Fitting an antibody Fv to a bacterial response regulator

This site asked a binder to handle several kinds of chemistry in a small space. Its helices carried arginines, which favor acidic partners, close to aliphatic side chains, which favor burial. Between the helices ran a short loop whose backbone was open to hydrogen bonding. The target was a response regulator transcription factor from the Enterobacter cloacae complex, possibly a single domain of it.

Target sequence: AQIREILISESAWEEMTCLFAPSLIEATNNFLEQQRIFELCKSYHALTRREKQIFKLAINGLQNKQIASELGISEITVKVHRRRVMDKMQVRTLADLVHAAGTLQIGKSHCPPRKNY

Starting Fv, with heavy (HC) and light (LC) chain variable domains: VH: DVQLQESGPSLVKPSQTLSLTCSVTGDSITSNSWSWIRKFPGNRLEYMGYVSSSGYPSYNPSLKSRISITRDTSKNQYYLDLNSVTTEDTATYYCANSEGDYWGQGTLVTVSA VL: DIVLTQSPATLSVTPGNSVSLSCRASQSIDYLLHWYQQKSHESPRLLIKAASELQSGIPSRFSGSGSGTDFTLSINSVETEDFGMYFCQQILQDIYTFGGGTKLEIK

Folding the sequences together gives this model.
């Protein structure tokens, strides 16, 4: 994918919020899934701006060197930010991070507009 | 084998635009991220900003309203424009890759009436 | 902004002696700190990447240590070619910032 398209789509991720209306719980029979989506959304919004950028580039398959070149930072810095993303998103593998990203995208209708904290 | 070379005027009058070129050889400027750094009299270094491998710049907030970093991929060059300079912008200007392992030789730019 | 404070500002040493240069960050930067040497009329030269990774071509008498907020560049048995300025740089947050430098000079 074009790196530009990945970064342009970043604003859509930034507009997500972690506030779920209580009615989402009442509207579904899958309480545990809604709670999981809520916790992932909170984890995502706890990422720094730089961490969110790295999240989005990593889940789109960019290697650390490519991420470093696009963000104007060192590859070592990418590795540290990537580890912080993995820790905050509570995943151990890139595959799990991609799955978390997919869950967040599926839950867009369940993740209210950006909250202002 | 990567080499960077700064070029541009050594003297600029206050209120004018300081314009510098960095010529890159040994690597394509689309394969890396490229920075401008300056060293003031008194040995203080300031990271001014960079242009990414996709051509998008990022700037030091202290310079945001005055700075522009651009590139020309056909010439394998990238550029610094600093508007509305004052004598406080007198410095040695360096181009470098963002990893910091390749630097140009530096060019002294004096801002003086 | 992450502020880096280098100390001392000037360090006088007799060649053959060992020295340590300090860099302290205003907040934790993990190990994301570079060390540069700059001699008169030269460009900065990357010595140590990421707190402790010695760069190719740099003498083994140089070493780096630390993490979090406190970092040290050590020079074992200073040589006459080692005199000059030493800068630390944080590489956690763009835009990167530099410390104010330590001048290493002959005693």
């Amino acid at each position: 994918a074009q790196i530009r398209e990945i970064l342009i789509s970043e604003s859509a991720w930034e507009e997500m919020t972690c506030l779920f209306a209580p009615s989402l719980i009442e509207a579904t029979n899958n309480f545990l899934e809604q709670q999981r989506i809520f916790e992932l959304c909170k984890s995502y919004h706890a990422l720094t701006r730089r961490e969110k950028q790295i999240f989005k580039l990593a889940i789109n398959g960019l290697q650390n060197k490519q991420i470093a070149s696009e963000l104007g930072i060192s590859e070592i810095t990418v590795k540290v930010h990537r580890r912080r993303v993995m820790d905050k998103m509570q995943v151990r593998t890139l595959a799990d991070l991609v799955h978390a990203a997919g869950t967040l995208q599926i839950g867009k209708s369940h993740c209210p507009p950006r909250k202002n904290y | 084998d990567v080499q960077l070379q700064e070029s541009g005027p050594s003297l600029v009058k206050p209120s004018q635009t300081l314009s510098l070129t960095c010529s890159v050889t040994g690597d394509s400027i689309t394969s890396n991220s490229w920075s401008w750094i300056r060293k003031f009299p008194g040995n203080r270094l300031e990271y001014m900003g960079y242009v990414s491998s996709s051509g998008y710049p990022s700037y030091n907030p202290s310079l945001k309203s005055r700075i522009s970093i651009t590139r020309d991929t056909s010439k394998n060059q990238y550029y610094l424009d600093l508007n509305s300079v004052t004598t406080e912008d007198t410095a040695t200007y360096y181009c470098a890759n963002s990893e910091g392992d390749y630097w140009g030789q530096g060019t002294l730019v004096t801002v003086s009436a | 902004d992450i502020v880096l404070t280098q100390s001392p500002a000037t360090l006088s040493v007799t060649p053959g002696n060992s020295v340590s240069l300090s860099c302290r960050a205003s907040q934790s930067i993990d190990y994301l700190l570079h060390w540069y040497q700059q001699k008169s009329h030269e460009s900065p030269r990357l010595l140590i990447k990421a707190a402790s990774e010695l760069q190719s071509g740099i003498p083994s008498r140089f070493s780096g240590s630390g993490s979090g907020t406190d970092f040290t560049l050590s020079i074992n048995s200073v040589e006459t070619e080692d005199f000059g300025m030493y800068f630390c740089q944080q590489i956690l947050q763009d835009i990167y910032t530099f410390g104010g430098g330590t001048k290493l000079e002959i005693k």

All structures and effects on binding described here came from a prediction model, not from laboratory tests. Numbering runs sequentially along each chain and follows no antibody scheme. Binder residues are marked HC or LC, and unmarked residues belong to the target.

In the starting model, the heavy chain covered the stretch from S69 to E75 and also reached R4. The light chain lay along the helix bearing I76, T77, V80 and H81, with salt bridges to R84 and R50. Each mutant was built on the running best and compared with it.

The first mutant, HC E99H in CDR-H3, was predicted to be neutral and was not kept. The glutamate had rested against S74 and hydrogen-bonded to the backbone of E75, at the price of sitting near that residue's negative charge. Histidine kept the S74 contact and shed both the bond and the repulsion, which may have roughly cancelled. A few other contacts shifted as well.

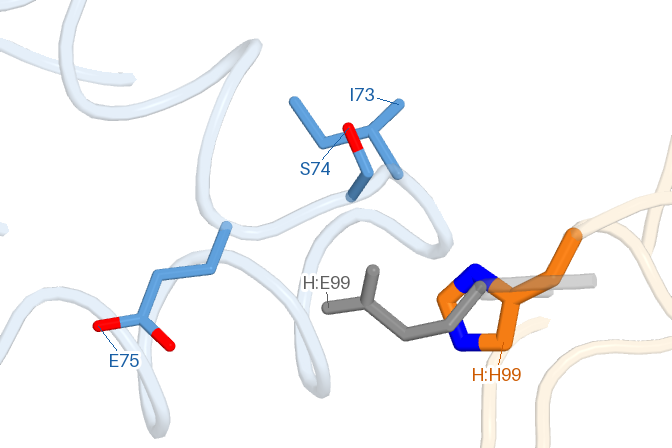
HC E99H beside target I73, S74 and E75, with the old side chain in gray, the new one in orange and target residues in blue. The close-ups each come from a single predicted structure, whose polar contacts are dashed; the discussion ignores those that don't recur across predictions.

LC A50F, in CDR-L2, underperformed in silico. The alanine had lain against I76, and with phenylalanine the model could not place the antibody reliably. A hydrophobic neighbor does not guarantee room for a larger group, and the ring probably overfilled this space.

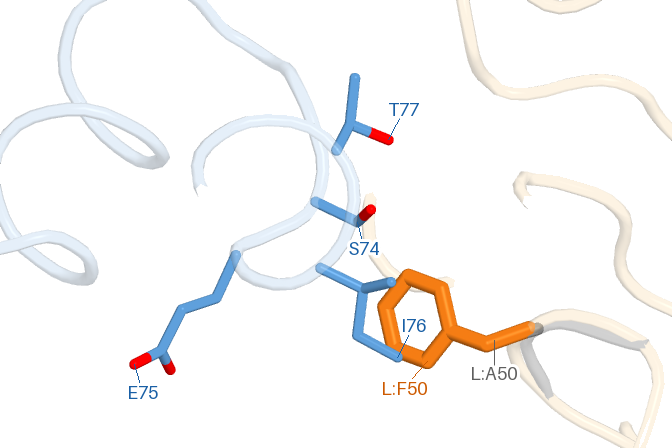
LC A50F laid onto the earlier pose, near target S74, E75, I76 and T77.

With HC S33F, computed binding went down sharply. This CDR-H1 serine had touched S69, just ahead of the target's loop. The mutant had no dependable binding mode, suggesting that an aromatic ring could not fit where the two proteins approached so closely.

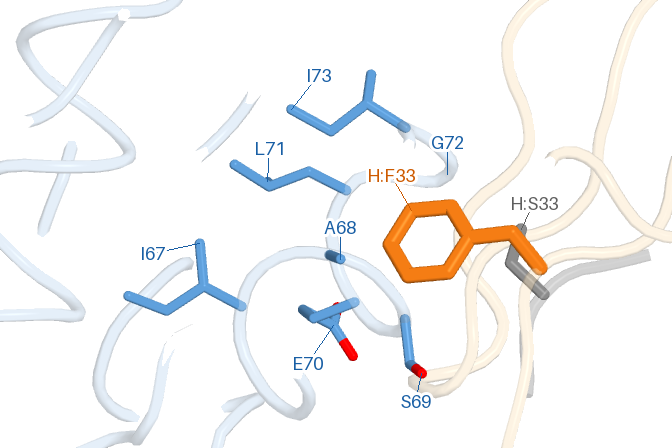
HC S33F laid onto the earlier pose, beside the target stretch from I67 to I73.

LC L32M was predicted to be strongly deleterious. In CDR-L1, the leucine had nestled against I76, T77 and V80, whereas methionine left the complex uncertain. The two side chains are similar in size and both nonpolar, so the patch may have required leucine's branched shape.

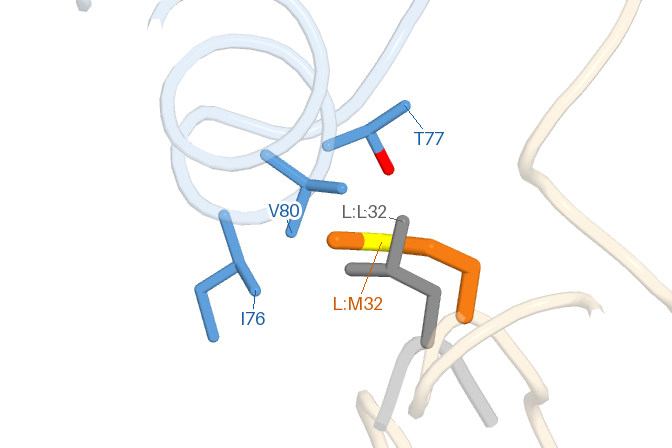
LC L32M with target I76, T77 and V80.

At the same position, LC L32W also underperformed by a wide margin in silico. No trustworthy arrangement replaced the leucine's contacts with the helix. Tryptophan offered more hydrophobic surface, but as with methionine, the likely problem was fit.

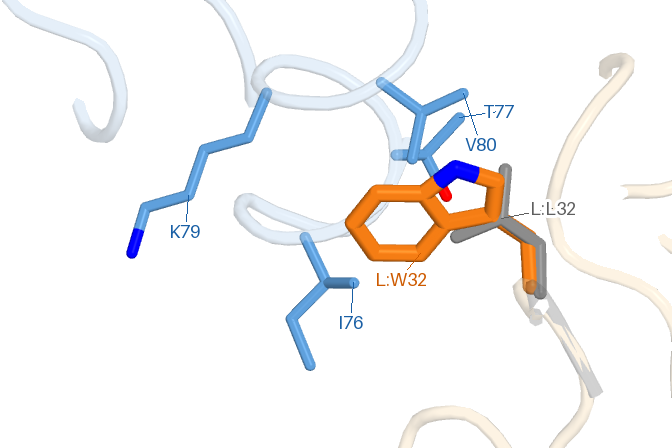
LC L32W laid onto the earlier pose, near target I76, T77, K79 and V80.

Computed binding went down with HC Y50D. This CDR-H2 tyrosine had covered L71 and G72 and hydrogen-bonded to the L71 backbone. Aspartate gave no convincing complex, plausibly because it removed the ring and put a charge against a largely nonpolar surface.

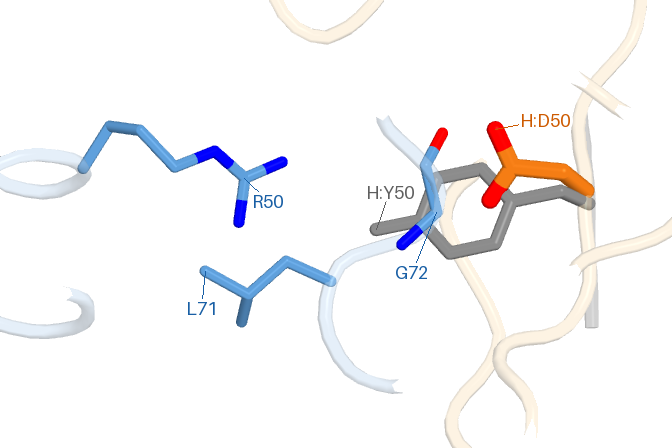
HC Y50D laid onto the earlier pose, near target R50, L71 and G72.

HC S52Q, also in CDR-H2, was predicted to be deleterious. The serine had sat against E70. Although glutamine can donate hydrogen bonds to a carboxylate, the model did not settle on a pose, perhaps because the longer side chain lacked room.

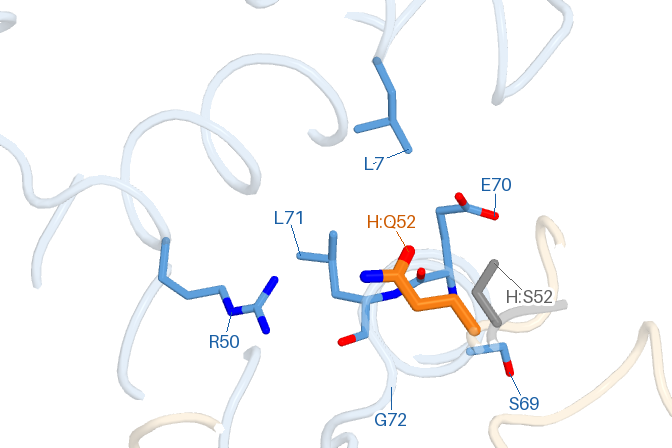
HC S52Q laid onto the earlier pose, with target L7, R50 and S69 to G72.

The combination HC Y50R + LC D94Y + LC Y96R sent computed binding far down. Besides the HC Y50 contacts, it disturbed CDR-L3, where LC D94 had formed a salt bridge with R50 and LC Y96 had met I73 and the S74 backbone. The resulting complex was unreliable. Removing an acid and adding arginines near an arginine-bearing surface was probably unfavorable, but no single substitution could be blamed.

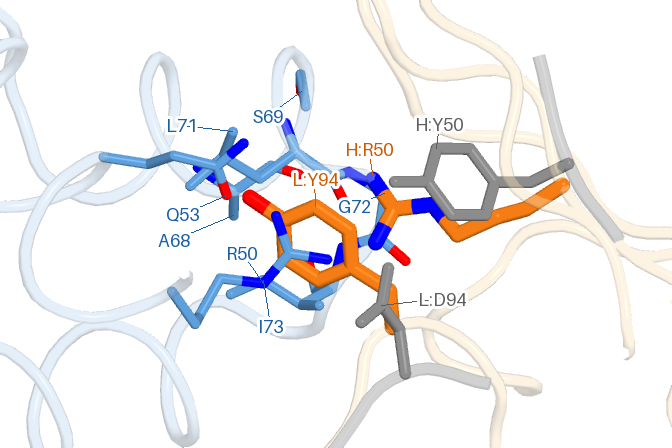
HC Y50R and LC D94Y laid onto the earlier pose, near target R50, Q53, L71, G72 and I73.

HC Y50F outperformed the starting design in silico and became the running best. Phenylalanine preserved the contacts with L71 and G72 while giving up the hydrogen bond to the L71 backbone. Taken with the aspartate result, this suggested that the ring was the useful part. A partly buried hydroxyl must give up its bonds to water, and its bond to the target may not have repaid that cost.

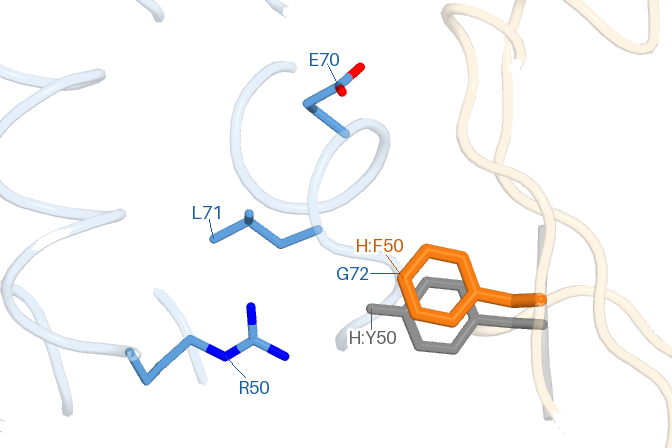
HC Y50F with target R50, E70, L71 and G72.

HC S54Q + HC G55Y + LC D30I was predicted to be highly deleterious. In the running best, HC S54 had hydrogen-bonded to E70, HC G55 had made no consistent contact, and LC D30 had only grazed V80, R83 and R84. The mutant could not be positioned with confidence. Added bulk in CDR-H2, the loss of a flexible glycine and the loss of an acid near arginines were all possible causes.

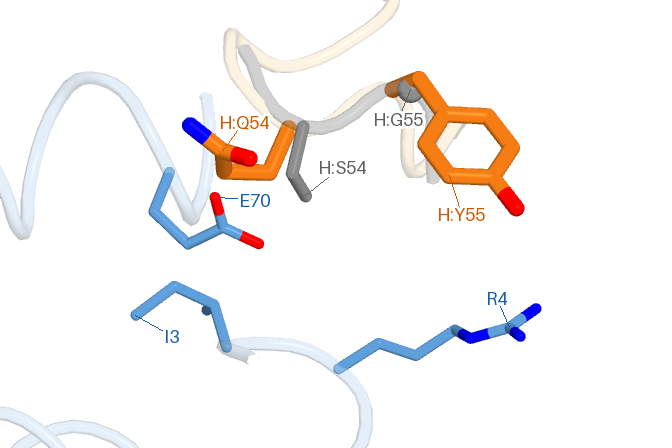
HC S54Q and HC G55Y near target I3, R4 and E70.

In CDR-L3, LC I91S underperformed in silico. The isoleucine had hydrogen-bonded to T77 through its backbone, which serine could in principle also do, yet the pose became uncertain. That contact alone did not explain the result, and the larger side chain may have helped hold the loop in place.

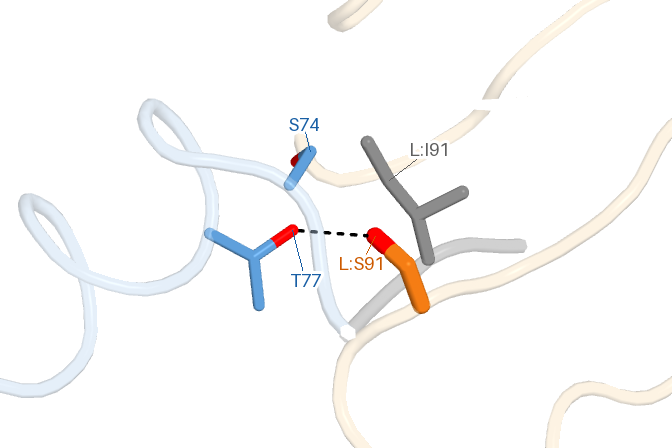
LC I91S near target S74 and T77.

Computed binding went down steeply with HC E99L. Leucine removed the glutamate's bond to the E75 backbone, and no credible complex emerged. Histidine had lost the same bond harmlessly, so the likelier cause was a branched, nonpolar group beside the polar S74 and E75.

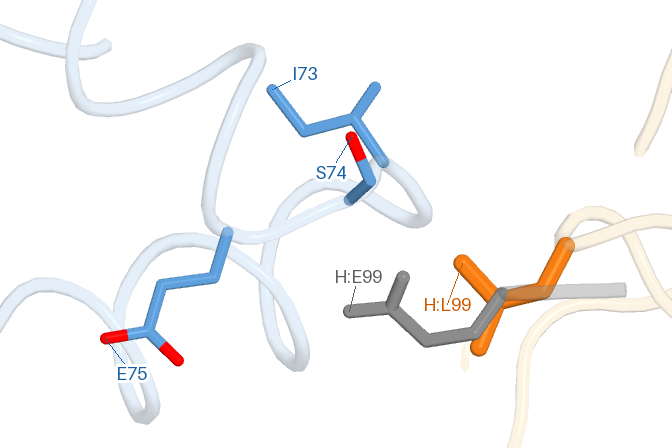
HC E99L beside target I73, S74 and E75.

HC S33D was predicted to be deleterious. The serine's contact with S69 was gone, and the antibody adopted a different pose in which the aspartate touched T48 and R49 and hydrogen-bonded to the R49 backbone. These new contacts came with a poorer design overall. The original position seemed to accommodate charge poorly, as it had bulk.

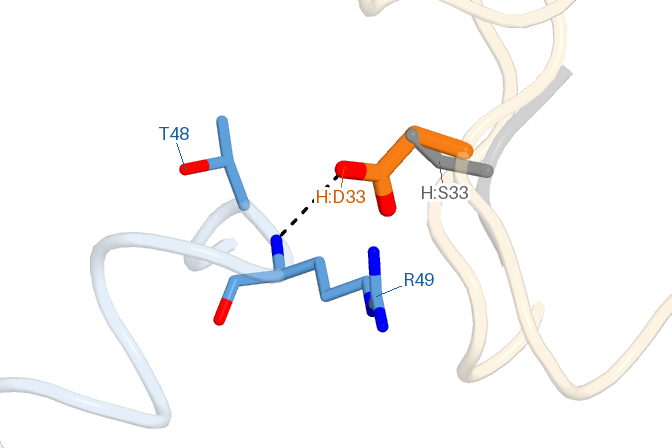
HC S33D with the old binder laid onto the new pose, beside target T48 and R49.

The mutant HC S33A + HC F50Y + HC E99F underperformed the running best in silico. The alanine still touched S69, the restored tyrosine regained its bond to the L71 backbone, and the phenylalanine reached A68, I73 and S74. HC S53 also gained a hydrogen bond to S69. The contacts gave no obvious reason for the loss, though reversing the earlier HC Y50F gain may have contributed.

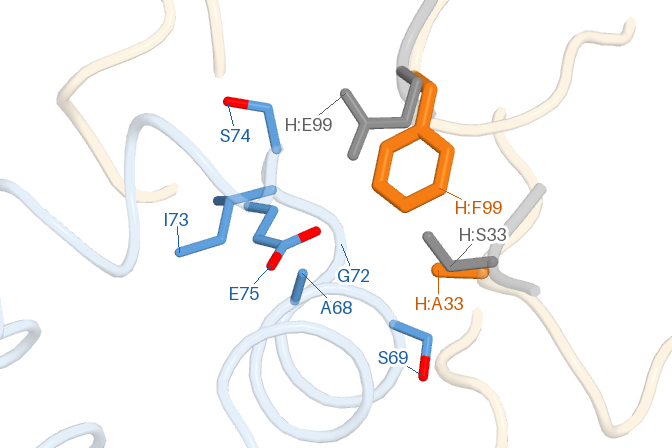
HC E99F and HC S33A with target A68, S69 and G72 to E75.

With HC S58E, computed binding went up, and this mutant became the running best. The CDR-H2 serine had made no lasting contact with the target, whereas glutamate formed a salt bridge with R50. Its length and charge apparently let an unused position reach the arginine without sacrificing an existing interaction.

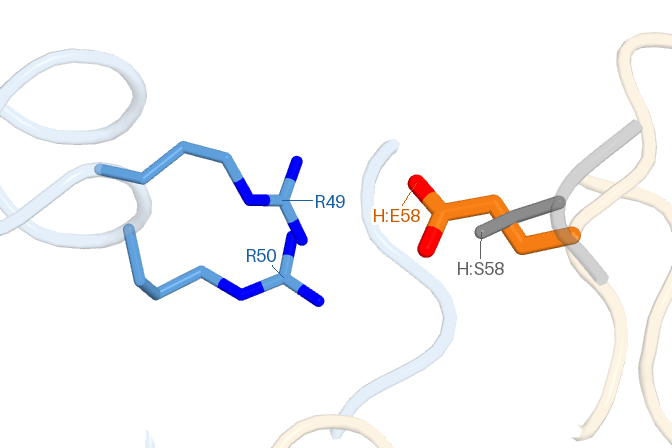
HC S58E with target R49 and R50.

HC S98N + HC E99N + LC Q93G was predicted to be beneficial, and all three substitutions were carried forward. HC S98 had simply touched G72, while HC N98 hydrogen-bonded to its backbone. HC N99 only brushed S74, dropping both the E75 backbone bond and the like-charge pairing. LC position 93 had no stable contact before or after. Elsewhere, HC S33 moved from S69 to bond with the G72 backbone, and the LC S28 backbone bonded to R84, while HC S52 lost its contact with E70 and HC S53 its backbone-to-backbone bond with S69. Better pairing with the loop backbone was a plausible source of the gain, but the credit could not be divided.

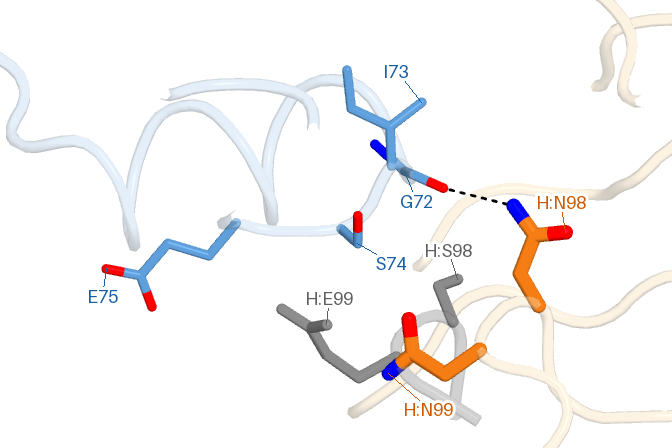
HC E99N and HC S98N beside target G72, I73, S74 and E75.

HC S54G outperformed the running best in silico and was kept. By then the serine made only a glancing contact with E70, and glycine made no steady one. The new contacts appeared on the other chain, where the LC D94 backbone bonded to R50 and LC Y96 regained its hold on I73 and the S74 backbone. Glycine may have relaxed the CDR-H2 turn and let the whole Fv seat better, although the local contacts did not explain the improvement.

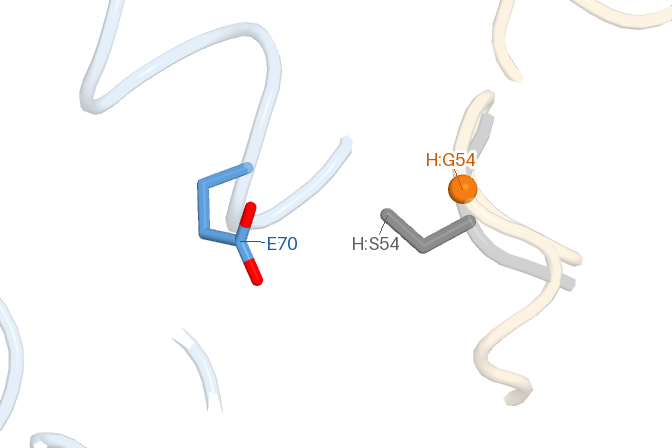
HC S54G near target E70.

This mutant was the best design overall, carrying HC Y50F + HC S54G + HC S58E + HC S98N + HC E99N + LC Q93G. It outperformed the starting Fv in silico by a large margin, and its interface was predicted with confidence.

Final sequences: VH: DVQLQESGPSLVKPSQTLSLTCSVTGDSITSNSWSWIRKFPGNRLEYMGFVSSGGYPEYNPSLKSRISITRDTSKNQYYLDLNSVTTEDTATYYCANNNGDYWGQGTLVTVSA VL: DIVLTQSPATLSVTPGNSVSLSCRASQSIDYLLHWYQQKSHESPRLLIKAASELQSGIPSRFSGSGSGTDFTLSINSVETEDFGMYFCQQILGDIYTFGGGTKLEIK

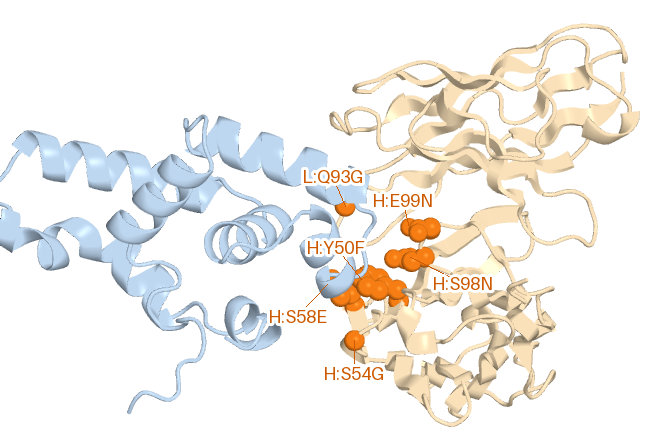
The whole final complex, with the target in pale blue, the binder in pale orange and side chains that differ from the start as orange spheres.

For this target, the predictions favored closely fitted nonpolar contacts flanked by acids. The I76, T77 and V80 patch was best served by leucine at LC 32, with isoleucine at LC 91 and a small alanine at LC 50 nearby. L71 and G72 favored a plain aromatic ring at HC 50. Acids faced the arginines on either side: in the final model, HC E58 paired with R49 and R50, LC D94 with R49, and LC D30 with R83 and R84. The loop backbone was met by hydrogen-bonding groups, with HC S33 and HC N98 at G72 and LC Y96 at S74. HC 99 appeared to suit a polar residue, and HC 52 and HC 54 small ones.

The predictions disfavored bulk in tight spaces, charge at HC 33 or HC 50, leucine at HC 99, serine at LC 91, and even a conservative methionine at LC 32. Mutants that removed the light chain's acids also fared badly, though those substitutions were never tested alone. Throughout, the fit of a side chain to its surroundings was a better guide to computed binding than the mere presence of another hydrogen bond or more hydrophobic surface.